Client: A methionine sits among the strands at this site, with aromatic residues and an acidic loop nearby. The target is PulF, a type II secretory pathway component from Rhodobacterales, possibly just one domain.

Target: MTEEKKPKRPQQVFTLVIEVGRCAGDGLPKGATGAALMCYASGVDEAEAVRETVALLKTADMAPLDVSGYGTLEERLANGDEIDAEERALMQRALAENSVVVAQVTPFYD

Starting nanobody: EVQLVESGGGLVQAGGSLRLSCVASGITISSHSMAWYRQPPGNERDWVATIIFRLTYYADSVKGRFTVSRDNAKNTLYLQMNSLEPEDTATYYCWDENRKIWGQGTLVTVSS

This is the structural model for those sequences.
Amino acid sequence: MTEEKKPKRPQQVFTLVIEVGRCAGDGLPKGATGAALMCYASGVDEAEAVRETVALLKTADMAPLDVSGYGTLEERLANGDEIDAEERALMQRALAENSVVVAQVTPFYD
Amino acid sequence: EVQLVESGGGLVQAGGSLRLSCVASGITISSHSMAWYRQPPGNERDWVATIIFRLTYYADSVKGRFTVSRDNAKNTLYLQMNSLEPEDTATYYCWDENRKIWGQGTLVTVSS
């Protein structure tokens, strides 16, 4: 078992939107030309959260093309976002498990 | 009760413009993935545009002519349609991807 390196800053949960293209075996609906994935990702900062999310998507045979960041839970609340109980539970799961949760897949159809 | 209600459709000549609205009630759509679809007469429902936060995505057939936007204070999704073509004739539907609900639709007819 590898020893986990503890960060100096606490882990936070970041909201990310990842645009993906198509790859064989990516699991996206037939006919879709790509998708946007809303993800909650744990990290000490946004850069770590993005790296972990892109890595996960690549291991899942997806083709990440672009990433947009929307901040931490706290930052989104401060911006006036309404975060319902279901979304908040998914964010808390990502944080508690130090993981990435794909919360929503939005396919495009050209 | 949760509803999406479209409005703003009508008859317009080719080259004209319309703005469609979709008012959401019973839910807040500010962080939702929201979309417009259209169904031409006798055809399948086709994707038109999607908005997620500030990100927008468009079908190739409407890129540069249509703009999707959202007014969070009014809980309303918009579709600005410019340079309309007869091929844009369809019933336009609002879609909330998070809740998997459709609006009732608004008819747009573009005459030549």

Consultant: Every outcome here is a prediction from modelled complexes, with nothing measured. Numbering runs sequentially along each chain rather than following an antibody scheme.

Client: What does E97H do? In CDR3, Glu97 rests against the target's Thr106.

Consultant: Predicted affinity is far lower. The mutant has no reliable placement, so its contacts offer no explanation.

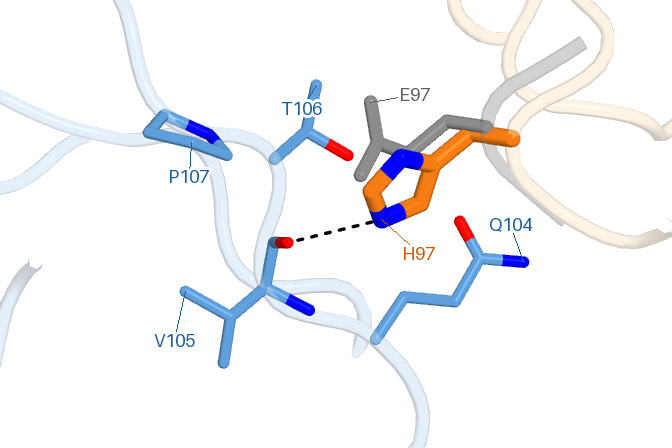
E97H near target Val105, Thr106 and Pro107, with the old side chain gray, the new one orange and target residues blue. Throughout, dashed lines are the polar contacts of just the one model drawn; some don't hold up in repeat predictions, and the text doesn't count them.

Client: And S31R in CDR1? Ser31 only grazes target Met38, Arg76, Glu82 and Glu87.

Consultant: It ranks far below the start, with an uncertain pose. Nearby acids are evidently not enough to favor arginine in this setting.

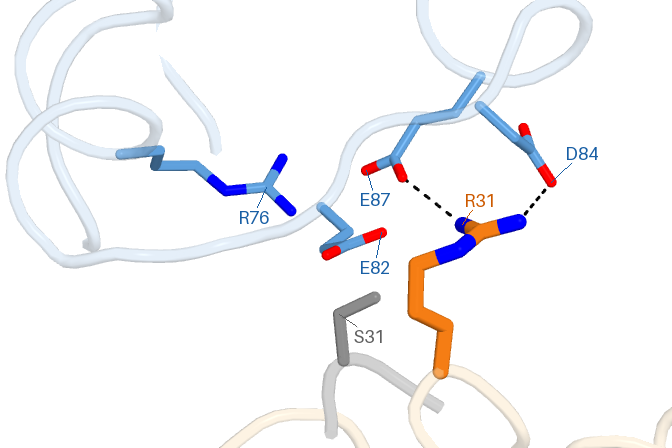
S31R beside target Arg76, Glu82, Asp84 and Glu87.

Client: Next door is S30R, where the serine just brushes target Glu82.

Consultant: Predicted binding is stronger, and this becomes the current lead. Arg30 forms a salt bridge with target Asp81 and hydrogen bonds to the backbone of Asn79 and Gly80. Its length and charge probably suit that acidic loop.

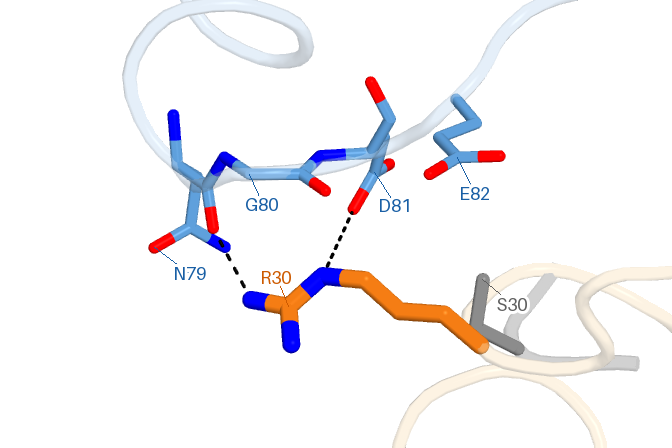
S30R with target Asn79, Gly80, Asp81 and Glu82.

Client: What about S33Y, F53W and E97N together? Ser33 hydrogen bonds to target Gln104, which Glu97 now touches. In CDR2, Phe53 nestles among target Thr15, Val17, Met38, Tyr70 and Arg76.

Consultant: That scores far below the current lead and finds no dependable pose. The larger rings may crowd the interface, but no single substitution can be blamed.

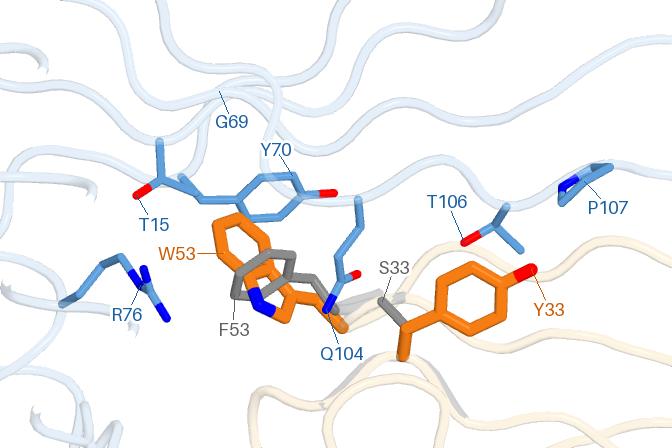
F53W and S33Y laid onto the earlier pose, near target Tyr70, Arg76, Gln104 and Thr106.

Client: And F53Y alone, in that same pocket?

Consultant: Predicted affinity is much lower. Tyr53 hydrogen bonds to target Arg76 and Asp81 but leaves Thr15 and Val17. The pose shifts, and binder Thr28 loses target Glu82. Here, the new bonds may not repay that rearrangement.

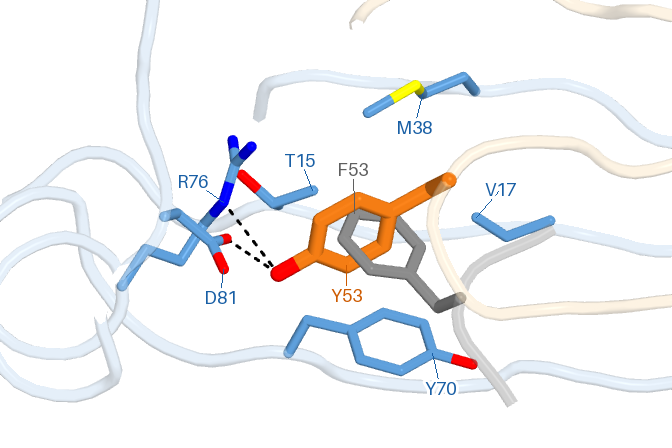
F53Y among target Val17, Met38, Tyr70, Arg76 and Asp81.

Client: Suppose F53Y comes with I52Y and R54W? Ile52 touches target Val17, and Arg54 lies against target Tyr70.

Consultant: The mutant ranks far lower and cannot be placed with confidence. So much aromatic bulk in a row may not fit against the strands.

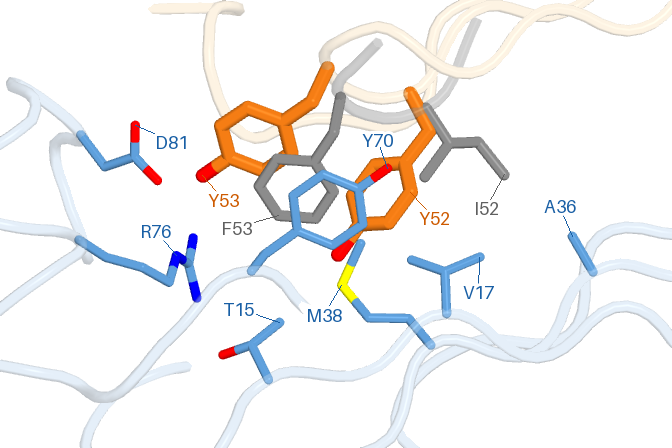
F53Y and I52Y laid onto the earlier pose, near target Val17, Ala36, Met38 and Tyr70.

Client: How about F53Y with T28V and Y57R? Thr28 hydrogen bonds to target Glu82, while Tyr57 covers target Ala36 and Phe108.

Consultant: Predicted binding is about the same, so the current lead stays. Val28 touches Glu82 without the hydrogen bond, Tyr53 bonds to target Arg76 and Asp81, and Arg57 pairs with target Glu19. Gains and losses may cancel.

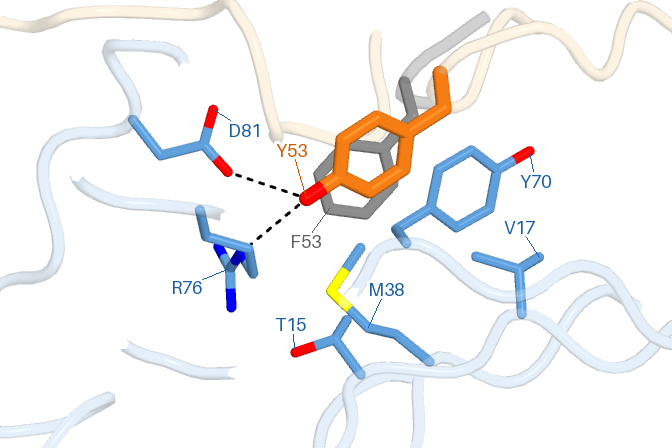
F53Y with target Met38, Tyr70, Arg76 and Asp81.

Client: Y57F just removes the hydroxyl from the ring over target Ala36 and Phe108. What follows?

Consultant: It scores far below the current lead. Phe57 keeps both neighbors and adds target Glu19, so the contacts leave the drop unexplained.

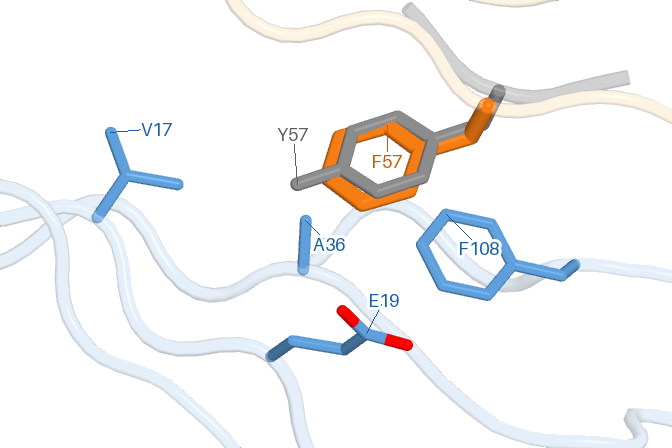
Y57F against target Glu19, Ala36 and Phe108.

Client: Then T28N, I52Y and Y57T, replacing the residues that meet target Glu82, Val17 and Phe108, respectively?

Consultant: Predicted binding is much weaker, with no trustworthy pose. Tyrosine may be too big at 52, or threonine too short at 57; their effects are inseparable here.

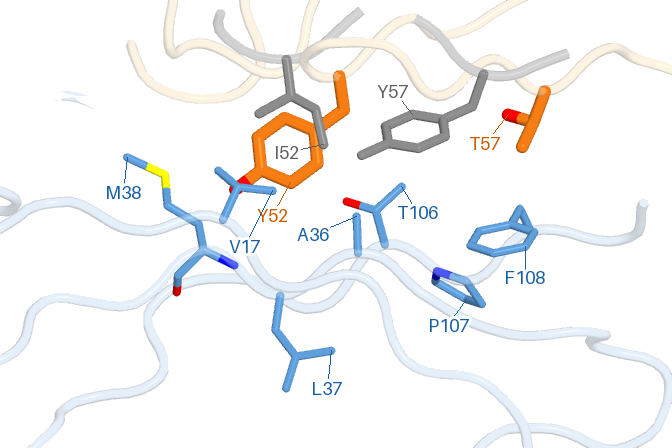
I52Y and Y57T near target Val17, Ala36, Met38 and Phe108.

Client: What of S31R, L55K and E97H? Ser31 now touches target Asp81, Leu55 lies on target Val17, Ser68 and Tyr70, and Glu97 meets target Gln104.

Consultant: Predicted affinity is far higher, making this the current lead. In a shifted pose, Arg31 forms salt bridges with target Asp84 and Glu86. Lys55 still touches target Val17, pairs with Asp66 and hydrogen bonds to Ser68. His97 bonds to the backbone of target Val105 and rests on Thr106 and Pro107. Binder Arg30 moves to target Glu82 and Asp84, while Thr28 loses Glu82.

S31R and E97H each rank far lower alone on the starting design, so their value seems to depend on context. Better charge matching is plausible, but no one substitution earns the credit.

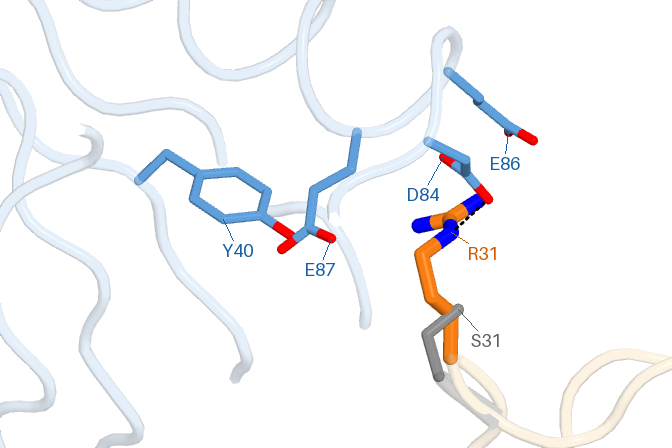
S31R near target Asp84, Glu86 and Glu87, with the old binder laid onto the new pose.

Client: Now R30Y, Y57E and A59N? Arg30 bridges to target Glu82 and Asp84, Tyr57 contacts target Glu19, Ala36 and Phe108, and Ala59 hardly reaches target Asp110.

Consultant: This ranks far lower, and its pose is unresolved. Losing the arginine and putting an acid near Glu19 could both contribute.

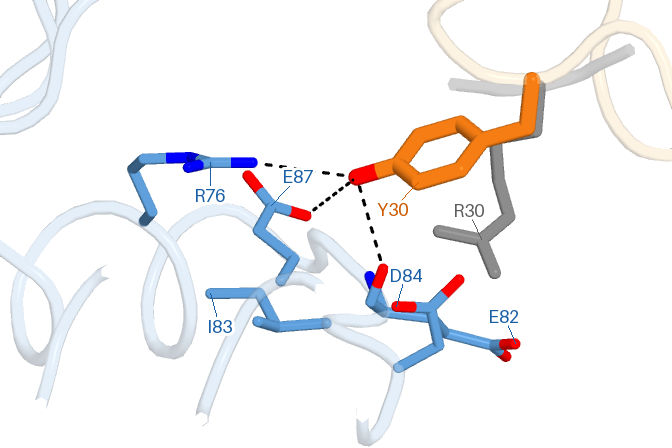
R30Y near target Arg76, Glu82, Asp84 and Glu87.

Client: How does F53Y fare on this lead, where Phe53 touches target Thr15, Met38, Tyr70 and Arg76?

Consultant: It scores about level and is not carried forward. Tyr53 keeps those contacts and hydrogen bonds to target Arg76 and Asp81. This pose seems to accommodate the hydroxyl, whose bonds may merely offset the water it sheds.

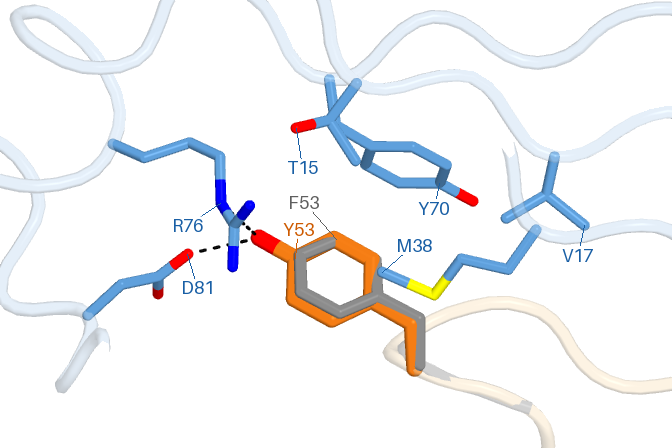
F53Y beside target Thr15, Met38, Tyr70, Arg76 and Asp81.

Client: And R30E, F53W and Y57E, changing the residues at target Glu82, Met38 and Phe108, respectively?

Consultant: Predicted binding is far weaker, without a credible pose. The new glutamates would face an acidic surface, so repulsion is likely, and tryptophan may add crowding.

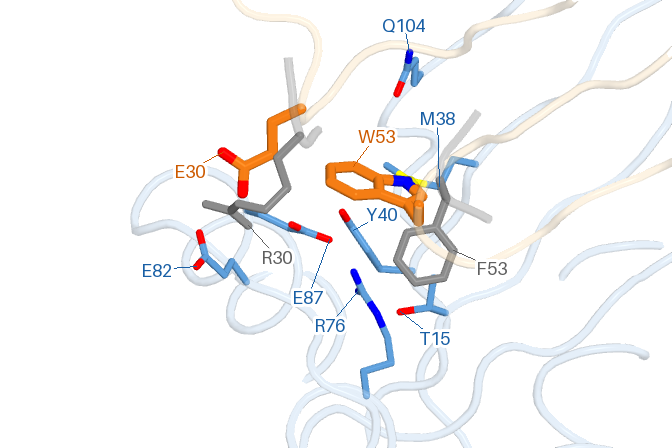
F53W and R30E near target Met38, Arg76, Glu82 and Glu87.

Client: What happens with I52V? Ile52 currently meets target Ala36, Met38 and Gln104.

Consultant: It ranks higher and becomes the current lead. Val52 keeps target Ala36, trading the others for Val17 and Thr106. The shorter branched side chain probably sits more comfortably against the strands.

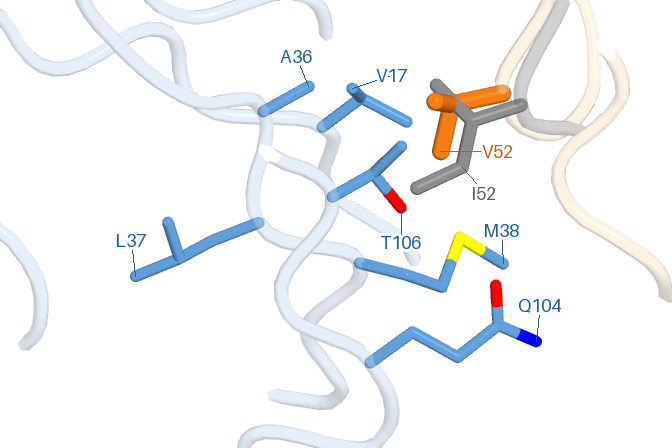
I52V among target Val17, Ala36, Met38, Gln104 and Thr106.

Client: And Y57R by itself, replacing the ring on target Glu19, Ala36 and Phe108?

Consultant: Predicted affinity is much lower. Arg57 makes salt bridges with target Glu19 and Asp110, but the binder's framework Trp47 loses target Phe108 and Tyr109, and Val52 loses target Val17. That lost packing may outweigh the charge pairing in this design, although the earlier combination tolerates Arg57.

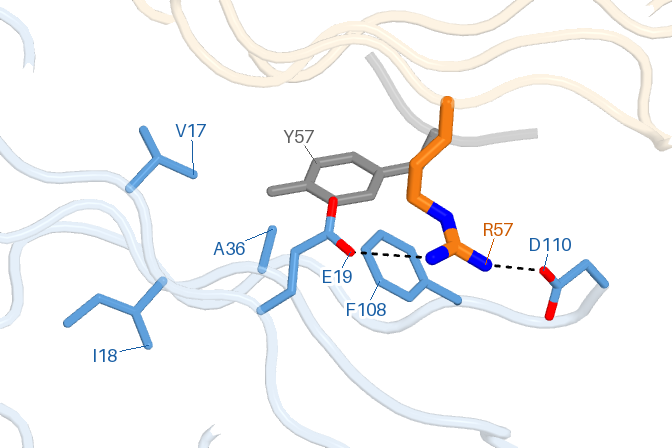
Y57R with target Glu19, Ala36, Phe108 and Asp110.

Client: What about R31K? Arg31 bridges to target Asp84 and Glu86, touches Glu87, and bonds through its backbone to Gln104.

Consultant: Predicted binding is essentially unchanged, so arginine stays. Lys31 retains the salt bridges without the other contacts, suggesting that positive charge is what counts here.

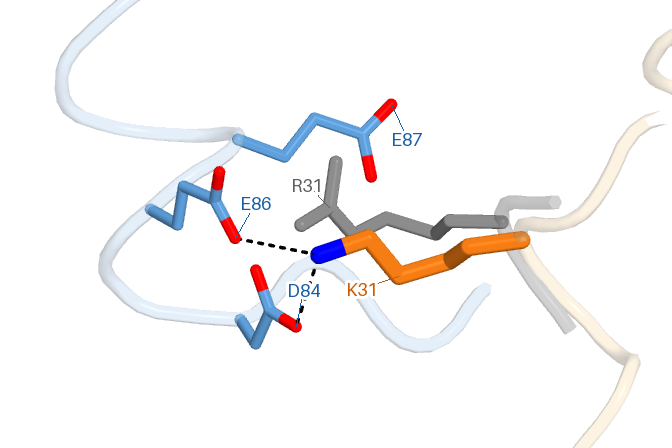
R31K facing target Asp84, Glu86 and Glu87.

Client: Which design comes out best overall?

Consultant: The one carrying S30R, S31R, I52V, L55K and E97H. It ranks far above the start, with a confidently modelled interface.

Final nanobody: EVQLVESGGGLVQAGGSLRLSCVASGITIRRHSMAWYRQPPGNERDWVATIVFRKTYYADSVKGRFTVSRDNAKNTLYLQMNSLEPEDTATYYCWDHNRKIWGQGTLVTVSS

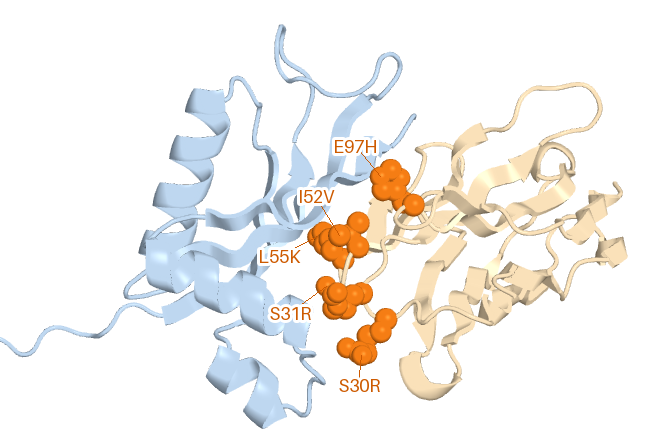
The final complex, with the target pale blue, the binder pale orange and side chains differing from the start as orange spheres.

Client: So what does this target want from a binder?

Consultant: The predictions favor positive charges around a closely fitted hydrophobic center. Arg30 engages the target's acidic loop at Glu82, and arginine or lysine at 31 meets target Asp84 and Glu86. Lys55, at target Asp66, and His97, at the target's Val105 backbone, are supported only in combination with Arg31.

In the center, they favor compact Val52 on target Val17 and Ala36, Phe53 by target Met38 and Tyr70, and Tyr57 with Trp47 on target Phe108. Tyrosine at 53 is at best neutral, and no replacement for Tyr57 brings a gain.

They disfavor gaining salt bridges at the expense of aromatic packing and, judging only from combined substitutions, acids at 30 or 57 and larger rings at 33, 52 or 53.